# A minibinder against an HTH hxlR-type domain-containing protein

The target is an HTH hxlR-type domain-containing protein from Actinomycetes.

Target sequence: MTTRHRGDVYSATCPCRPILDLLADKWSALIIGALEGGPMRFGELKARLQGVSPKVLTAALRRLESGGFLTRTVLPEVPLHVEYELTDLGRGASEPLAALRDWVDGNLDRFGITGESGGRSTVKKLGPG

Starting binder sequence: SEKELVESMAKAIEKFKAFVKTVLESLKKEGYLTAEEVKELLEEAVEKFINAGRELVEDEINN

Predicted starting complex, target first:
């Protein structure tokens, strides 16, 4: 972080980018959802996010911390206790992401997995697919 | 079907759009963004949100 002239550097480091990148990684959204209930340790997050590797989880947590969505707190215990907790920005993001999660859950029951285009029509007249 | 996907996501999209717009408008007031940049970034954010929803459904179904 050095003194610089205004211009290209600010556009390259615009604070808006972490918000746009929030959804580039599916694990980031899931992490925010998991943290809705309060601080969690790495192992608790990994267990909650079934299928995530430790390296992928670490990278996602770093991106979220760097973007201002969560904080990492180190408590001086033996062994060292590290927790992750949503910031105000992360809590702001959790509500729309919870709505997305609710939508996914609801659509697994009704919608099914196909992109079939039989919306208005109940007949098979146009169902080439 | 893509139209049906977007329509079914409408509530979630509106909540996400409102959240992002609030943040982007704050950045505009602080001088980081023009009004045109706010519009462009909001559109990009909504597109990314819809794509993420599609991917999450695909992941849940395949598991």
């Amino acid at each position: 972080m050095t003194t610089r002239h205004r211009g290209d550097v600010y556009s390259a480091t615009c604070p808006c980018r972490p918000i746009l990148d929030l959804l580039a990684d599916k694990w980031s959204a899931l992490i925010i959802g998991a943290l809705e209930g309060g601080p969690m340790r790495f192992g608790e997050l990994k267990a909650r996010l079934q299928g995530v590797s430790p390296k992928v989880l670490t990278a996602a947590l770093r991106r979220l911390e760097s973007g201002g969505f969560l904080t990492r707190t180190v408590l001086p215990e033996v062994p060292l206790h590290v927790e992750y907790e949503l910031t105000d920005l992360g809590r702001g993001a959790s509500e729309p992401l919870a709505a997305l999660r609710d939508w996914v859950d609801g659509n697994l029951d009704r919608f099914g997995i196909t992109g079939e285009s039989g919306g208005r029509s109940t007949v098979k007249k146009l169902g080439p697919g | 079907s893509e139209k049906e996907l977007v329509e079914s996501m409408a509530k979630a999209i509106e909540k996400f759009k409102a959240f992002v717009k609030t943040v982007l408008e704050s950045l505009k007031k602080e001088g980081y963004l023009t009004a045109e940049e706010v519009k462009e970034l909001l559109e990009e954010a909504v597109e990314k949100f819809i794509n993420a929803g599609r991917e999450l459904v695909e992941d849940e179904i395949n598991n």

All structures and binding effects described here come from computation, not from experiment.

## The contacts with target L20, L23 and L100

The binder swap K48M is predicted to be tolerated, with no real gain or loss. K48, on the binder's second helix, rests against target L20, and methionine does the same. The contact probably relies on the nonpolar stretch that both side chains offer. The starting design remains the baseline, the best design so far and the one on which each new variant is built.

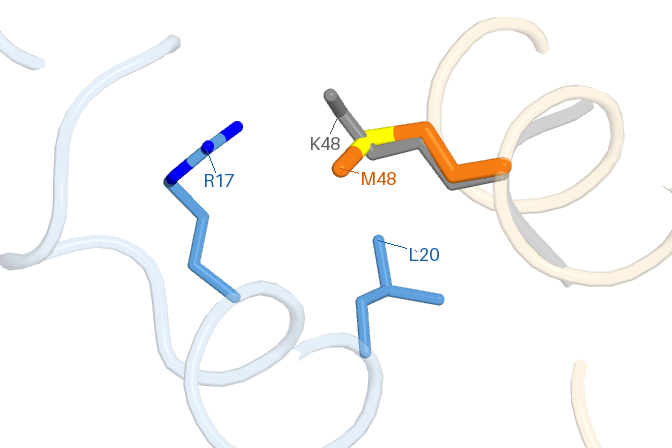
K48M beside target R17 and L20, with the old binder laid onto the new pose and the old side chain in gray, the new one in orange and target residues in blue. Here and below, any dashes link polar atoms that lie close in one sampled model; some don't hold up in repeat predictions, and the text doesn't count them.

F49L is expected to reduce affinity sharply. Binder F49 bridges target L23 and L100 from the second helix, whereas the leucine variant cannot be placed reliably on the target. Leucine is also hydrophobic, so the likely problem is the loss of the ring's reach and broad surface.

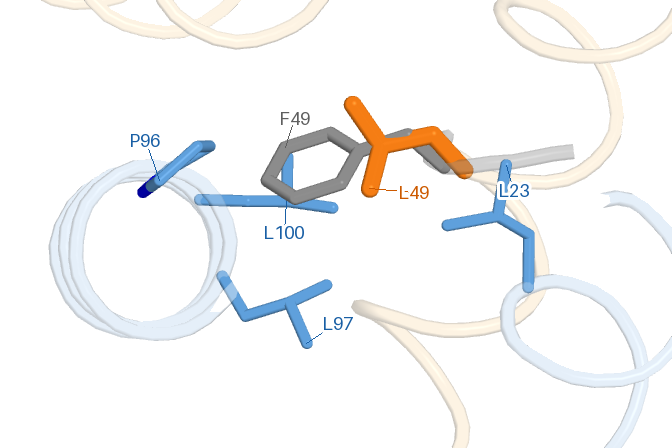
F49L with target L23, P96, L97 and L100.

## Along the target helix from P96 to R110

M9W performs on a par with the baseline in silico. On the binder's first helix, M9 lies against target W103, and tryptophan reaches both W103 and L100. Binder E2 gains a salt bridge to target R110 and binder L5 meets target G106, but binder S8 loses a hydrogen bond to W103. These changes may offset one another, and methionine stays.

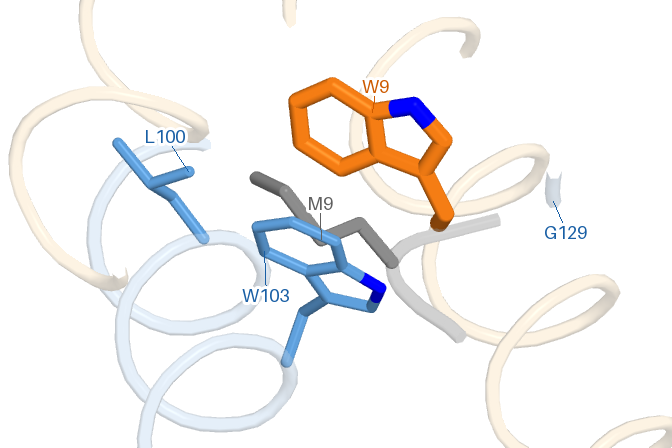
M9W with target L100, W103 and G129.

K15D is predicted to be damaging. The first-helix lysine leans on target P96, and with aspartate no dependable binding arrangement emerges. Aspartate lacks lysine's long hydrocarbon stem and would bring a negative charge near target E95, either of which could account for the decline.

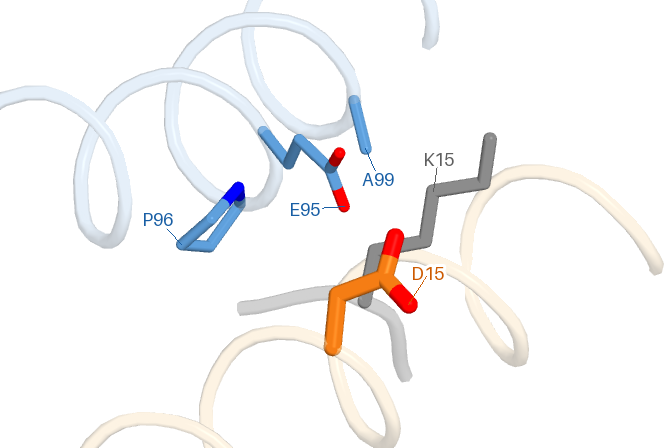
K15D near target E95, P96 and A99.

## Around target C16, I19 and L89

L41M leaves predicted affinity essentially unchanged. L41, on the binder's second helix, touches target C16. Methionine keeps that contact and extends to target L20, while binder K48 loses its hold on L20. The contact seems simply to change hands, and the swap is not adopted.

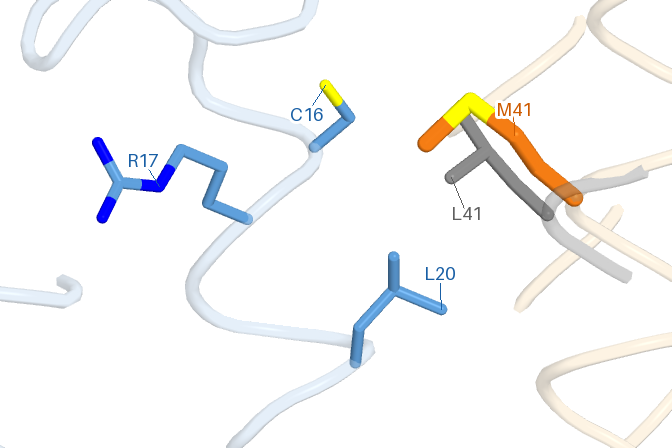
L41M with target C16, R17 and L20.

V23L is predicted to be tolerated, though without benefit. Valine on the binder's first helix meets target I19, while the longer leucine meets target L89 instead. Exchanging one hydrophobic partner for another appears to be an even trade, so the baseline keeps valine.

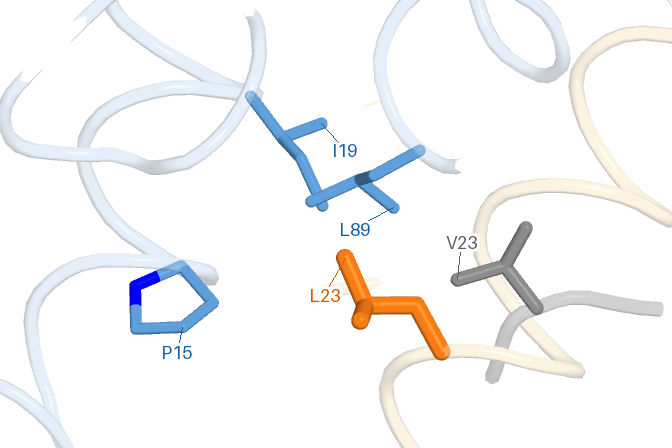
Binder swap V23L with target P15, I19 and L89.

The F19L variant underperforms in silico. Binder F19, one turn back along that helix, spreads across target L89, G92, A93 and P96. With leucine, the binder's position becomes uncertain. Glycine and alanine leave a shallow patch on a helix, which a flat ring plausibly covers better than a branched chain does.

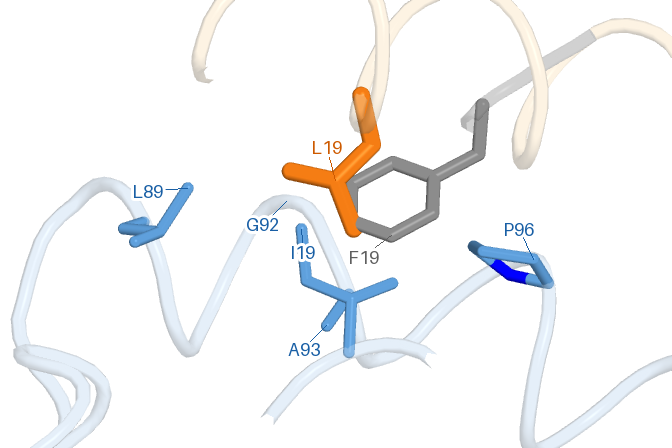
F19L with target I19, L89, G92, A93 and P96.

F19S, at the same position, is predicted to be severely damaging. It too yields no trustworthy model of the complex. Small, polar serine gives up nearly all the hydrophobic surface that leucine partly retains, which may explain the steeper fall. Phenylalanine stays in place.

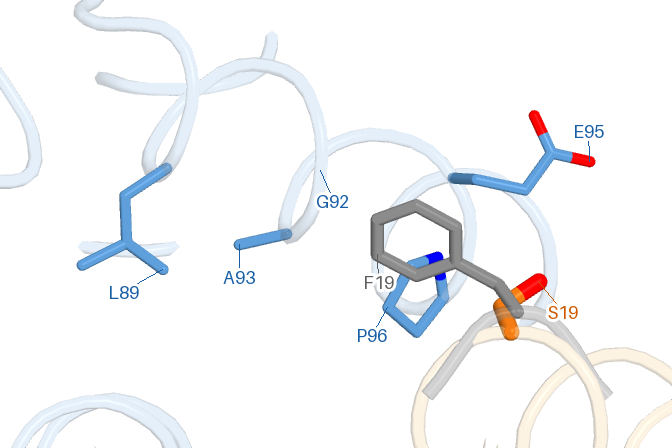
F19S with target L89, G92, A93, E95 and P96.

## The surface around target A99 and W103

M9V is expected to reduce affinity greatly. Methionine at this binder position reaches target W103, but the valine variant has no well-defined binding mode. Since tryptophan is tolerated here, the position seems to require reach. Valine is short, and its branching next to the backbone also suits a helix less well.

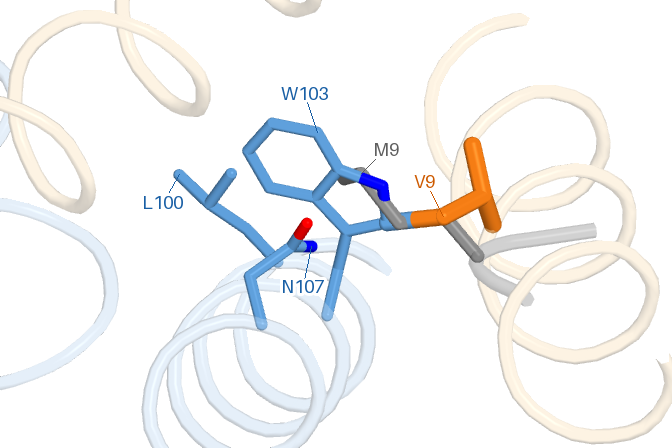
M9V with target L100, W103 and N107.

G53F underperforms by a wide margin in silico. G53, on the binder's second helix, only grazes target L100, W103 and V104, and the phenylalanine variant finds no convincing fit. Sparse contact need not mean spare room: glycine may be what lets the helices approach closely, where a ring would force them apart.

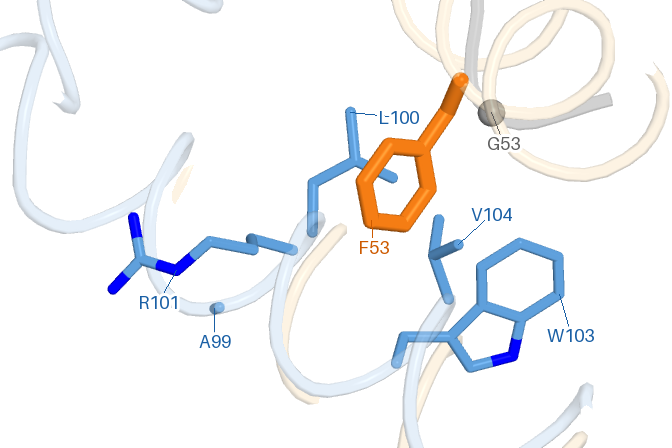
G53F, with the variant laid onto the earlier design's pose, among target A99, L100, R101, W103 and V104.

A12W is predicted to be highly damaging. The methyl group of binder A12 sits against target A99 from the first helix, and with tryptophan the complex cannot be modelled with confidence. Two facing alanines suggest a tight gap that cannot take an indole ring.

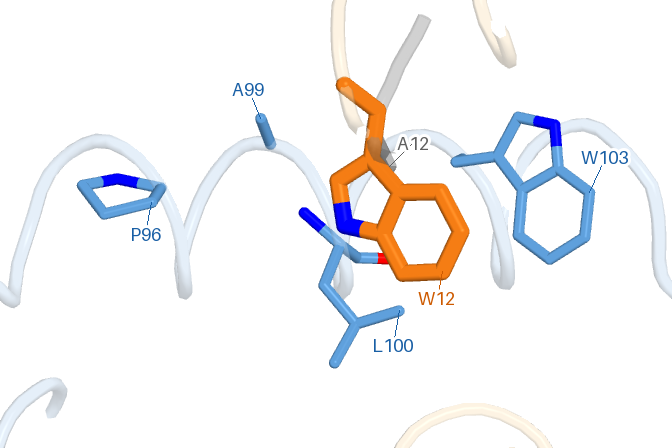
A12W with target P96, A99, L100 and W103.

## Between target L23 and P96

F49M is expected to reduce affinity substantially. As with leucine at this binder position, no reliable arrangement replaces the one in which phenylalanine spans target L23 and L100. Both a branched and a flexible hydrophobic substitute fare poorly, pointing to a need for the ring's bulk or rigid shape.

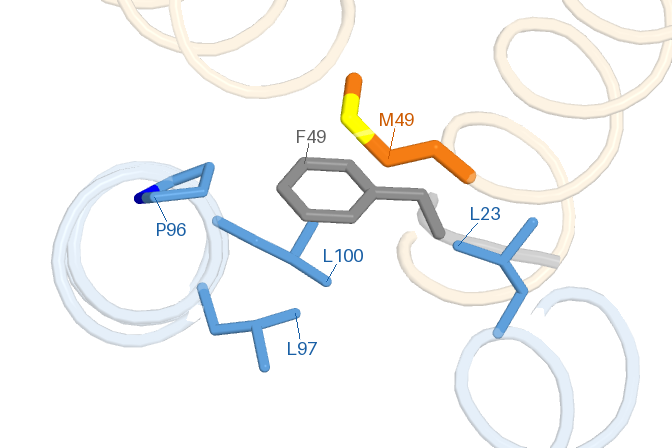
F49M with target L23, P96, L97 and L100.

The F16V variant underperforms in silico. F16, on the binder's first helix, contacts target L23 and P96, while valine leaves the binding geometry unresolved. Valine is probably too short to span these two residues. The baseline is still the starting design.

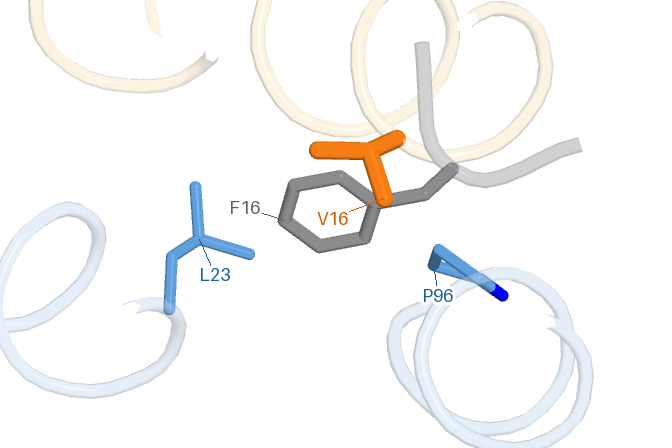
F16V with target L23 and P96.

## The loop at target P15

L27Y is expected to enhance affinity greatly. Late in the binder's first helix, L27 touches target P15 and C16, whereas tyrosine rests on P15 alone and the binder shifts on the target. Aromatic rings often stack favorably against proline, which may contribute here.

The shift also affects the other end of the helix. Binder E2 gains a salt bridge to target R110, and binder L5 exchanges its packing against target W103 for a backbone hydrogen bond to that residue and a contact with target G106. Binder S8 loses a hydrogen bond to W103, and binder L56 parts from target L100. With gains and losses so mixed, the contacts do not fully explain the size of the improvement. This variant becomes the baseline.

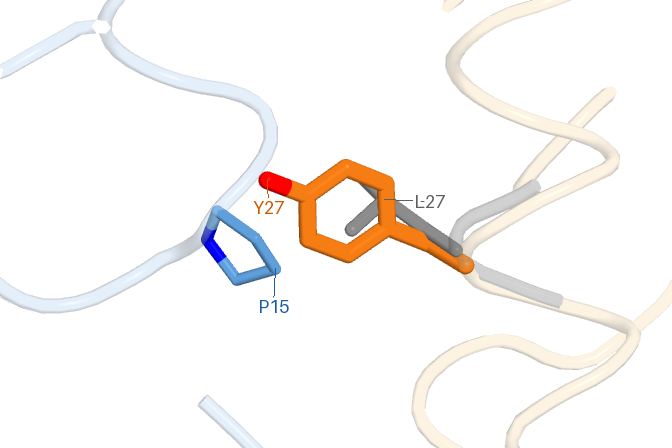
L27Y beside target P15, with the old binder laid onto the new pose.

## Target L23 and its neighbors

A52L, added to the L27Y baseline, is predicted to be advantageous. On the binder's second helix, alanine touches target L23, while leucine reaches target K26 and L100 instead, and the binder shifts again. Binder S8, M9 and Y27 pick up contacts with target W103, L100 and C16, respectively. Meanwhile, binder K15 loses its packing against target E95, and binder F19 draws away from target P96. The larger hydrophobic side chain probably fills space that alanine leaves open. The swap is carried forward.

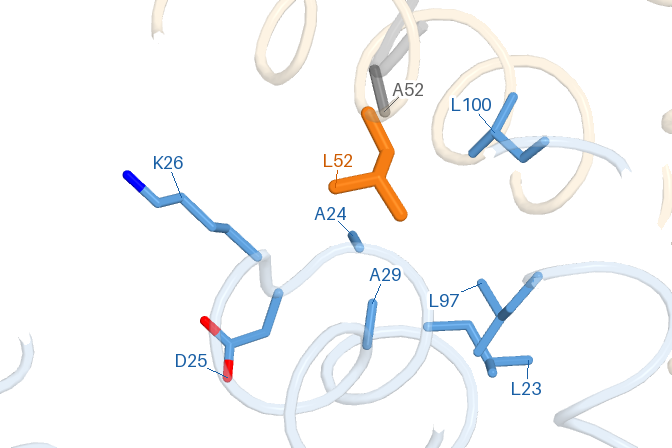
A52L with target L23, A24, D25, K26, A29, L97 and L100.

The F16I variant outperforms the baseline carrying L27Y and A52L in silico. Isoleucine preserves the contacts that binder F16 makes with target L23 and P96, and binder L52 gains a contact with target A29. One carbon larger than valine, isoleucine may be long enough to span the site yet compact enough to let its neighbors settle. Valine was tested on the starting design, however, so the two swaps are not strictly comparable. F16I is kept.

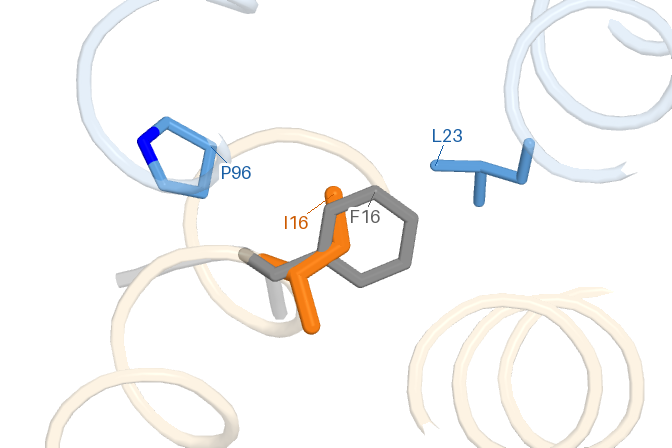
F16I with target L23 and P96.

## The interface as a whole

The best design combines L27Y, A52L and F16I. It far outperforms the starting design in silico, and its interface is predicted with confidence.

Final binder sequence: SEKELVESMAKAIEKIKAFVKTVLESYKKEGYLTAEEVKELLEEAVEKFINLGRELVEDEINN

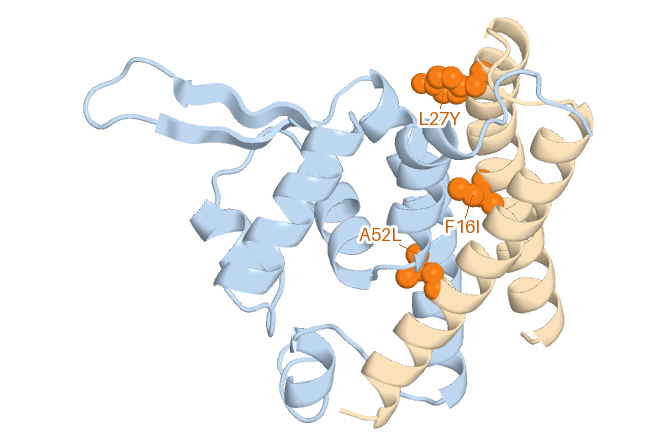
The whole final complex, with the target in pale blue, the binder in pale orange and the side chains that differ from the start as orange spheres.

The predictions favor a binder whose two helices present a closely fitted hydrophobic face. Phenylalanine is preferred at binder position 19, over target L89, G92 and A93, and at position 49, against target L23, P96 and L100. Tyrosine suits position 27 beside target P15, leucine suits position 52 among target K26, A29 and L100, and in their company isoleucine suits position 16. Position 9 calls for enough reach to meet target W103, as methionine and tryptophan both provide.

Lysine is favored over aspartate at binder position 15, where it forms a salt bridge with target E95 in the final model. Binder D59 and E60 pair with target K26 and R101, though no variant tests their value. Positions 23, 41 and 48 each accept the hydrophobic alternative tried, without predicted gain.

The predictions argue against large rings at binder positions 12 and 53, valine at 9 or 16, and smaller or more flexible replacements for the rings at 19 and 49. On this target, hydrophobic side chains appear to help only when their size and shape match the site.